Biochemist: How does an antibody grip a site that mixes greasy side chains, opposite charges and backbone groups in need of hydrogen bonds? Our target is DNA gyrase from Eubacteriales, possibly just one domain, and our binder is an antibody Fv, numbered sequentially along each chain.

Target sequence: MSITEETRREGHAAVDKAKRQAMILGCLHGRQMTARQIAYELGFSDLNAVKPRLTELRKAGRVKAVGKQKDPLTGVSVAVYEVVERCWKTVT

Starting design: VH: QITLKESGPTLVKPTQTLTLTCTVSGFSVEFRQVHWIRQPPGKALEWLGVIYGNGSKRYNAAFMSRLTITKDNSKNQVVLTMNNMDPVDTATYYCARKDLPSPGFEYWGQGTLVTVSS VL: DIQMTQSPSSLSASVGDRVTITCKASQDISKYLAWYQQKPGKAPKLLIYDASNRATGVPDRFSGSGYGTDFTFTISSLQPEDIATYFCQQGYGGSTTFGQGTKLEIK

Structural biologist: The structures and binding effects here may be plausible, but all are computed and none is measured.

Biochemist: What does swapping heavy Asn54 to Thr, in CDR-H2, do?

Structural biologist: It brings a large predicted loss. The asparagine hydrogen-bonds to the backbone of target Leu42 and Gly43 and rests against Phe44. Threonine is shorter and branches near its backbone, which may spoil that fit, but the variant has no reliable placement to inspect.

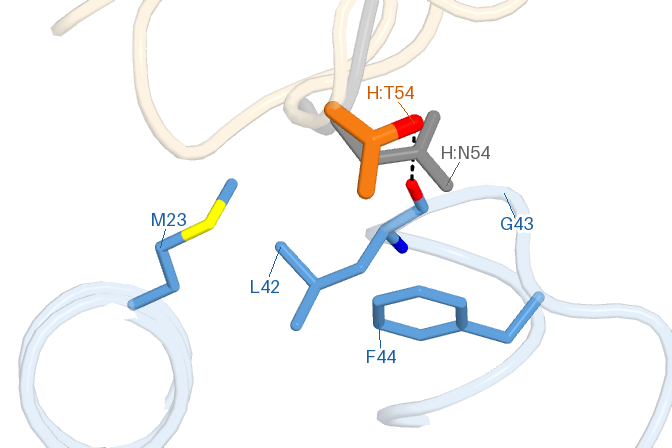
Heavy Asn54 to Thr, with the old side chain gray, the new one orange, and target Met23, Leu42, Gly43 and Phe44 blue. Dashes in these pictures mark polar contacts in a single prediction; the text goes by what most predictions agree on, which may be fewer bonds.

Biochemist: And heavy Ser102 to Asn with heavy Pro103 to Arg, in CDR-H3?

Structural biologist: The pair is computed to be favorable and enters the working design. Neither old residue holds a steady contact, and of the new ones only Asn102 grazes target Gln37. Elsewhere, heavy Asp99 gains a backbone hydrogen bond to target Arg31 and light Tyr92 meets target Tyr40 and Pro72, although heavy Lys98 loses its bond to Tyr40. The loop may settle differently, but neither swap can be credited alone.

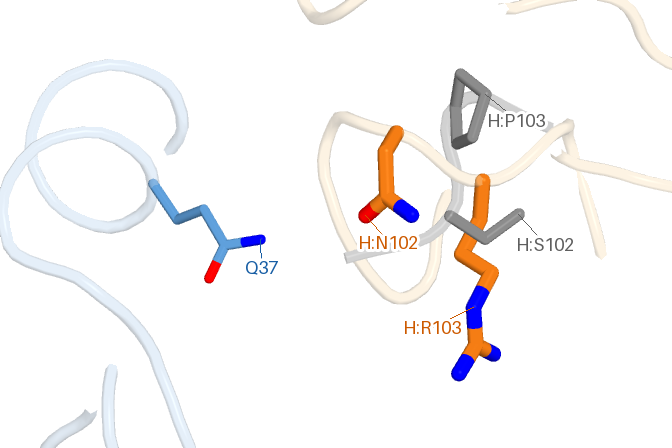
Heavy Ser102 to Asn and Pro103 to Arg, with target Gln37.

Biochemist: What about heavy Asn54 to Thr with heavy Leu100 to Phe?

Structural biologist: That scores below the working design. Threonine keeps hydrogen bonds to target Leu42 but loses Gly43, while the CDR-H3 phenylalanine lies against target Arg31 instead of Met33. Light Tyr92 also loses its packing.

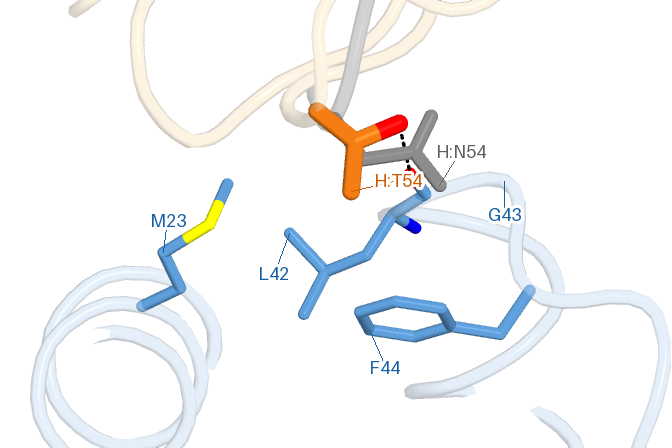
Heavy Asn54 to Thr, with target Met23, Leu42, Gly43 and Phe44.

Biochemist: And heavy Ser56 to Ile, in CDR-H2?

Structural biologist: It is predicted to diminish binding. Serine's hydroxyl bonds to the backbone of target Gly43. Isoleucine only brushes that residue, apparently giving up a hydrogen bond for little packing.

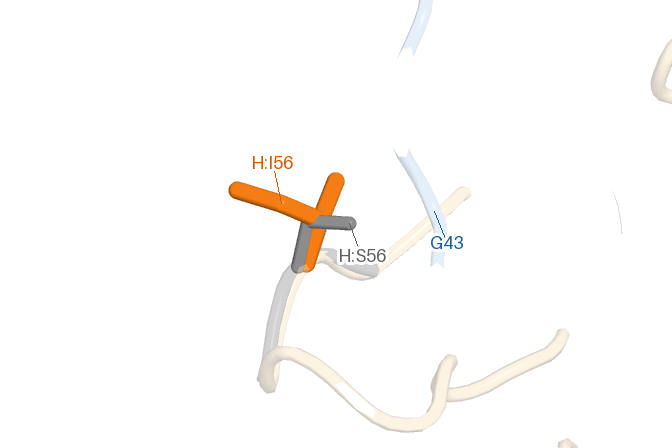
Heavy Ser56 to Ile, with target Gly43.

Biochemist: How does heavy Leu100 to Phe fare alone?

Structural biologist: It scores about level, so leucine stays. The ring adds target Arg31 and Gln37 to the Met33 contact, but heavy Tyr52 and light Tyr92 leave target Tyr40, perhaps cancelling the benefit. This points to threonine as the liability in the earlier pairing.

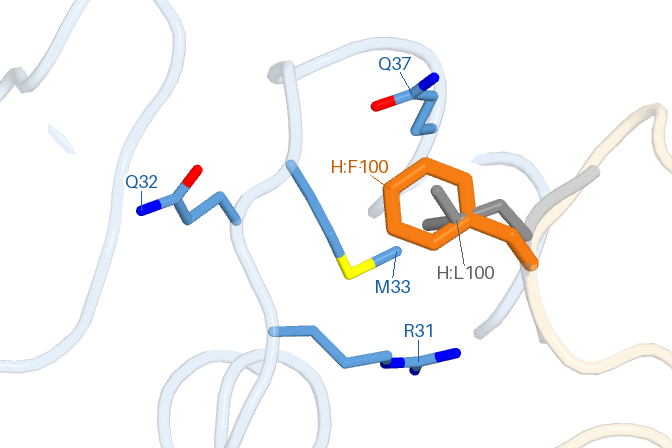
Heavy Leu100 to Phe, with target Arg31, Gln32, Met33 and Gln37.

Biochemist: What about heavy Ser56 to Tyr with heavy Asn102 to Gln?

Structural biologist: This step is computed to be unfavorable. The longer glutamine hydrogen-bonds to target Gln37, but tyrosine loses serine's bond to target Gly43 and scarcely reaches it. That loss may dominate, though the swaps aren't separated.

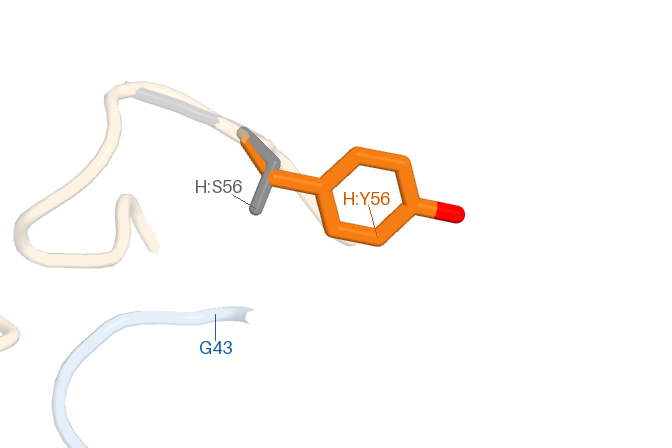
Heavy Ser56 to Tyr, with target Gly43.

Biochemist: And heavy Asn54 to Ala?

Structural biologist: Predicted binding is essentially unchanged, and asparagine stays. Alanine keeps the backbone-to-backbone bond with target Leu42 and still touches Leu42 and Phe44. The amide may be dispensable, though a new salt bridge from heavy Arg97 to target Glu41 could be compensating.

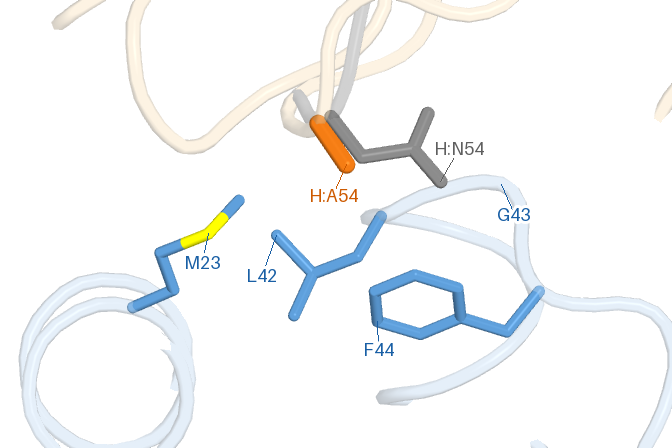
Heavy Asn54 to Ala, with target Met23, Leu42, Gly43 and Phe44.

Biochemist: In CDR-H1, what of heavy Phe31 to Val with heavy Arg32 to Asn?

Structural biologist: They score far below the working design. The phenylalanine covers Met23 and Gly26 on a target helix, and the arginine bonds to the backbone of target Cys27 and His29. Shorter replacements probably lack the reach, but no dependable complex emerges to show it.

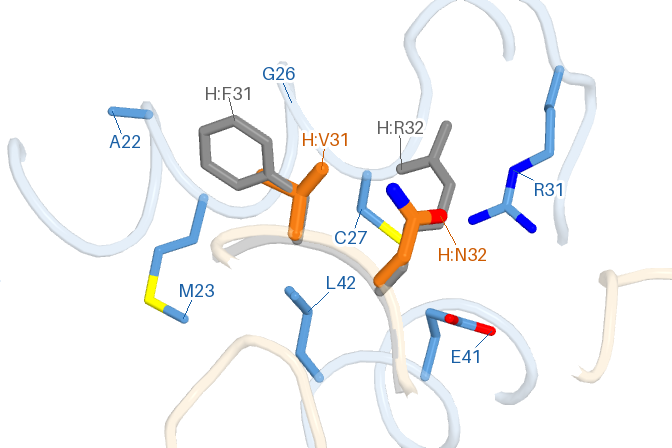
Heavy Phe31 to Val and Arg32 to Asn, overlaid on the earlier pose, with target Met23, Gly26, Cys27 and Arg31.

Biochemist: And heavy Pro101 to Leu, in CDR-H3?

Structural biologist: That is a predicted loss. Proline sits against target Gln37 and Tyr40, whereas leucine keeps only Gln37. Nearby, heavy Asp99 loses its bond to target Arg31, suggesting that the rigid ring also shapes the loop.

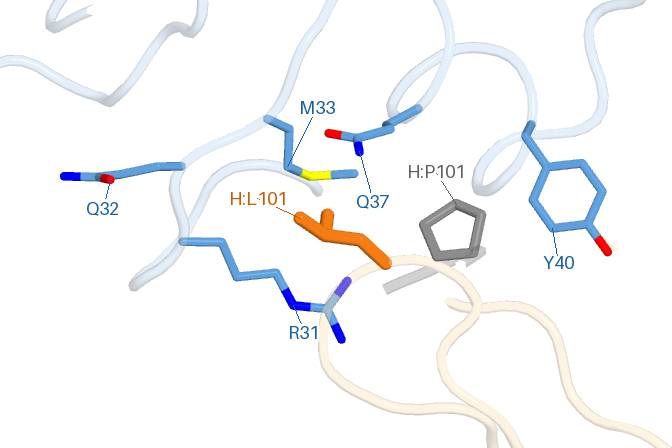
Heavy Pro101 to Leu, with target Arg31, Met33, Gln37 and Tyr40.

Biochemist: What does heavy Gly53 to His do?

Structural biologist: It is predicted to diminish binding sharply. This CDR-H2 glycine bonds backbone to backbone with target Glu41. So close an approach probably leaves no room for a ring, although the variant's position is uncertain.

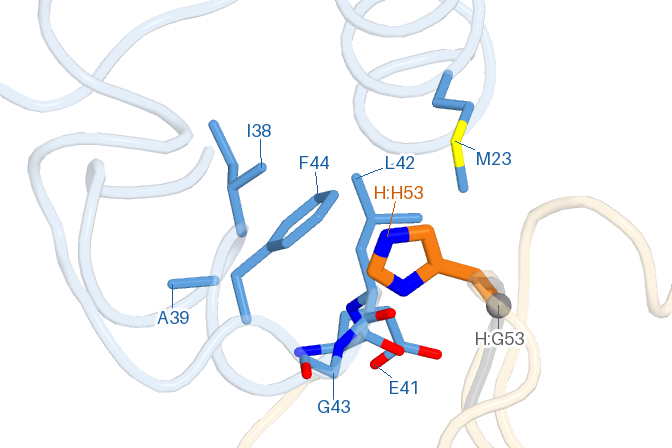
Heavy Gly53 to His, overlaid on the earlier pose, with target Glu41, Leu42, Gly43 and Phe44.

Biochemist: And heavy Gln33 to Phe with heavy Asp99 to Gln?

Structural biologist: The pair is computed to be strongly unfavorable. Heavy Gln33, in CDR-H1, hydrogen-bonds with target Tyr40 and Glu41, and heavy Asp99 with target Arg31. Phenylalanine's side chain cannot make such bonds, but without a trustworthy structure or separate swaps the cause stays open.

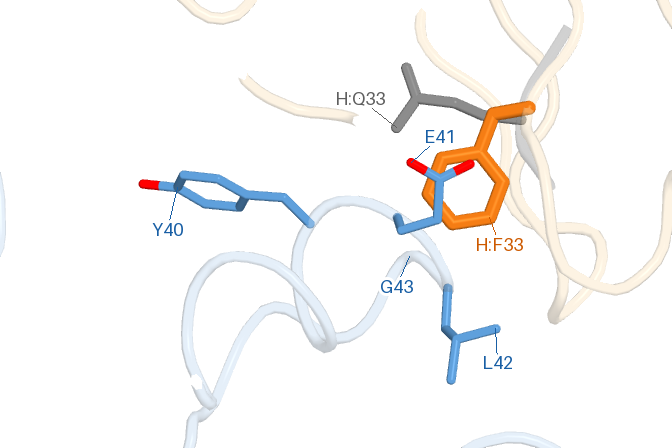
Heavy Gln33 to Phe, overlaid on the earlier pose, with target Tyr40, Glu41, Leu42 and Gly43.

Biochemist: What about heavy Asn54 to Thr with heavy Ser56 to Ile?

Structural biologist: Together they give a predicted gain, and both join the working design. The old hydrogen bonds to target Gly43 go, but threonine bonds to the backbone of target Leu42, and both new side chains lean on target Phe44. Heavy Gln33 and Asn102 gain hydrogen bonds, while heavy Arg32 and Gly53 lose some.

Each swap alone scores below its parent, in threonine's case the starting design. The pair may reseat the loop so that isoleucine reaches a hydrophobic partner it otherwise misses.

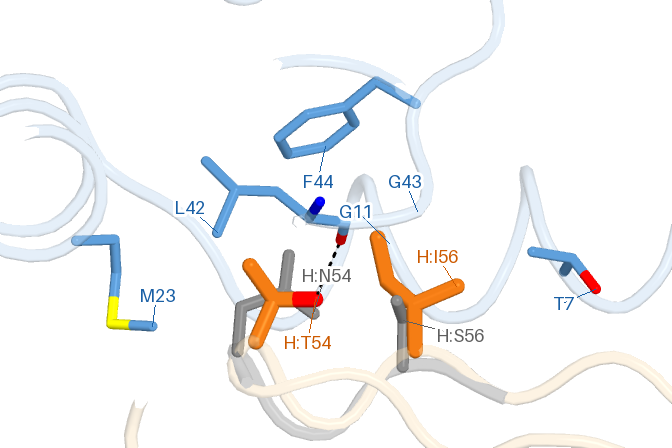
Heavy Asn54 to Thr and Ser56 to Ile, the old binder overlaid on the new pose, with target Leu42, Gly43 and Phe44.

Biochemist: And heavy Ile56 to Tyr?

Structural biologist: It scores far lower. Tyrosine lies against target Gly43 instead of Phe44, and heavy Pro101 loses touch with target Glu41. A compact aliphatic group seems to suit this spot better than a long, flat ring.

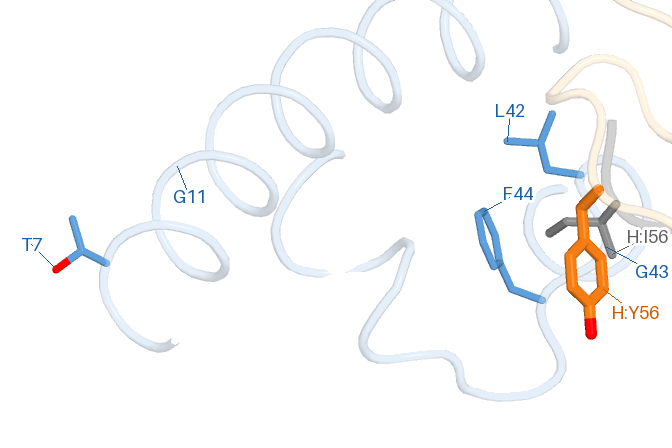
Heavy Ile56 to Tyr, with target Leu42, Gly43 and Phe44.

Biochemist: What of heavy Phe31 to Ile with light Tyr92 to Glu?

Structural biologist: The predicted loss is large. Isoleucine keeps target Gly26 but loses Met23. In CDR-L3, glutamate gives up tyrosine's packing against target Tyr40 and Pro72 and just skims Leu73. Either missing aromatic surface could be responsible.

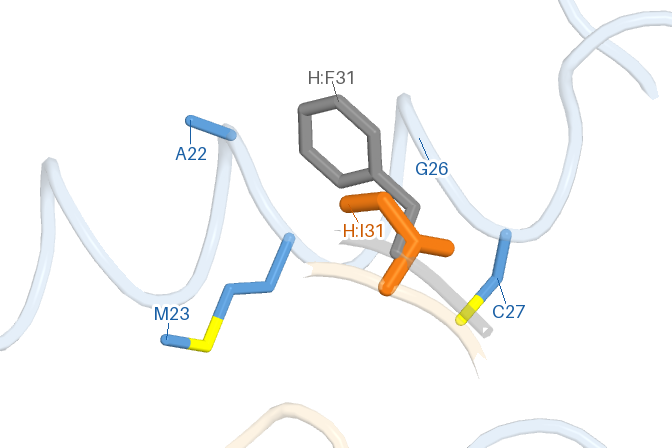
Heavy Phe31 to Ile, with target Ala22, Met23, Gly26 and Cys27.

Biochemist: And heavy Gln33 to Arg with heavy Arg58 to Trp?

Structural biologist: That is computed to be highly unfavorable. The glutamine hydrogen-bonds to target Glu41, while heavy Arg58, in CDR-H2, only brushes target Gly43. A new arginine might seem suited to Glu41, yet the variant cannot be placed reliably. Added bulk at either position may be the trouble.

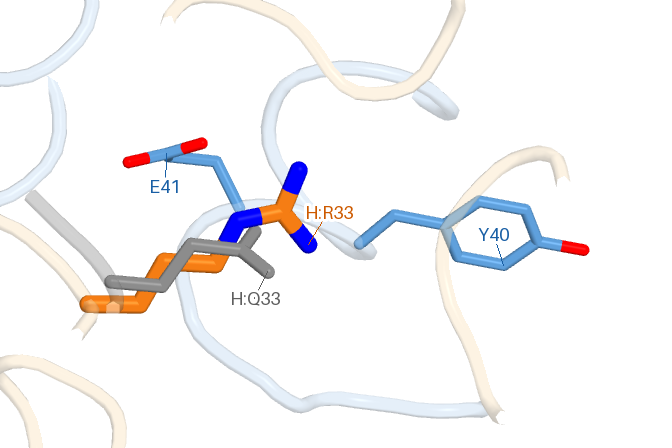
Heavy Gln33 to Arg, with target Tyr40 and Glu41.

Biochemist: What does heavy Lys98 to Pro do, in CDR-H3?

Structural biologist: It is predicted to boost binding and is kept. Neither residue steadily touches the target here, so proline may act by restricting the loop's shape. Heavy Leu100 gains packing with target Arg31, heavy Asn102 with target Tyr40, and light Lys31 with target Pro72. However, hydrogen bonds to target Glu41 and Gln37 disappear, as does light Tyr92's contact with Tyr40, so contacts alone don't settle the reason.

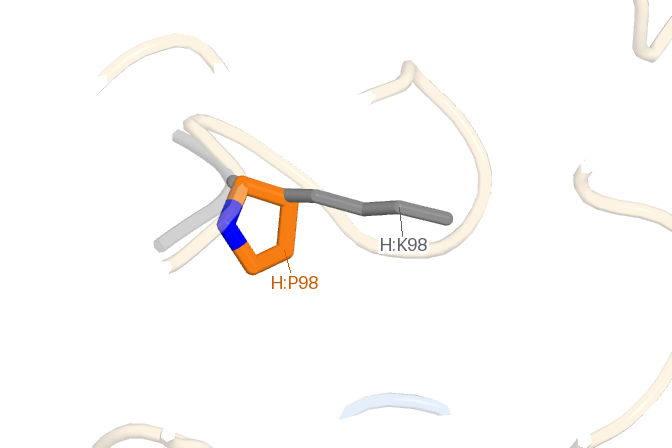
Heavy Lys98 to Pro, with no target residue near enough to draw.

Biochemist: Which design comes out best overall?

Structural biologist: The one carrying heavy Asn54 to Thr, Ser56 to Ile, Lys98 to Pro, Ser102 to Asn and Pro103 to Arg. It scores far above the start, and its interface is modelled with confidence.

Final design: VH: QITLKESGPTLVKPTQTLTLTCTVSGFSVEFRQVHWIRQPPGKALEWLGVIYGTGIKRYNAAFMSRLTITKDNSKNQVVLTMNNMDPVDTATYYCARPDLPNRGFEYWGQGTLVTVSS VL: DIQMTQSPSSLSASVGDRVTITCKASQDISKYLAWYQQKPGKAPKLLIYDASNRATGVPDRFSGSGYGTDFTFTISSLQPEDIATYFCQQGYGGSTTFGQGTKLEIK

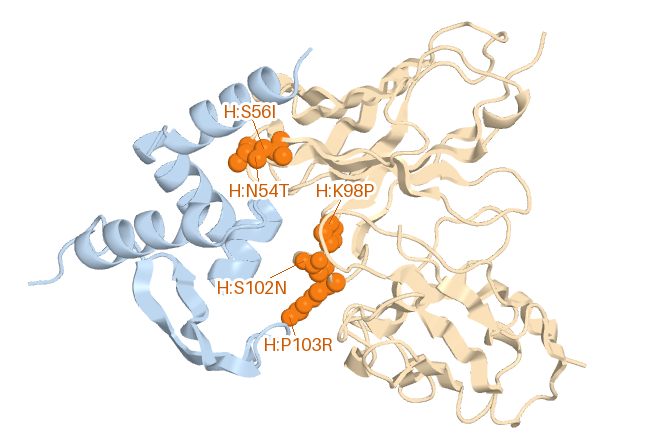
The whole final complex, target pale blue and binder pale orange, with side chains that differ from the start as orange spheres.

Biochemist: So what does this target want from a binder?

Structural biologist: The predictions favor hydrogen bonds to its backbone, surrounded by close packing. Heavy Arg32 and Gln33 supply long polar side chains for the backbone of target Gly26, His29 and Tyr40. Aromatic rings flank them: heavy Phe31 on target Met23, heavy Tyr52 on target Leu42, and light Tyr32 on target Pro72. Heavy Thr54 and Ile56 are favored as a compact, branched pair against target Phe44.

In CDR-H3, heavy Leu100 and Pro101 give nonpolar cover around target Met33 and Tyr40, apparently helped by heavy Pro98 and the heavy Asn102 and Arg103 pair. The predictions argue against bulk at heavy 53, tyrosine at heavy 56, leucine at heavy 101, and taking heavy Thr54 or Ile56 without its partner. Replacing heavy 31 to 33 also looks costly, though that evidence comes only from paired swaps.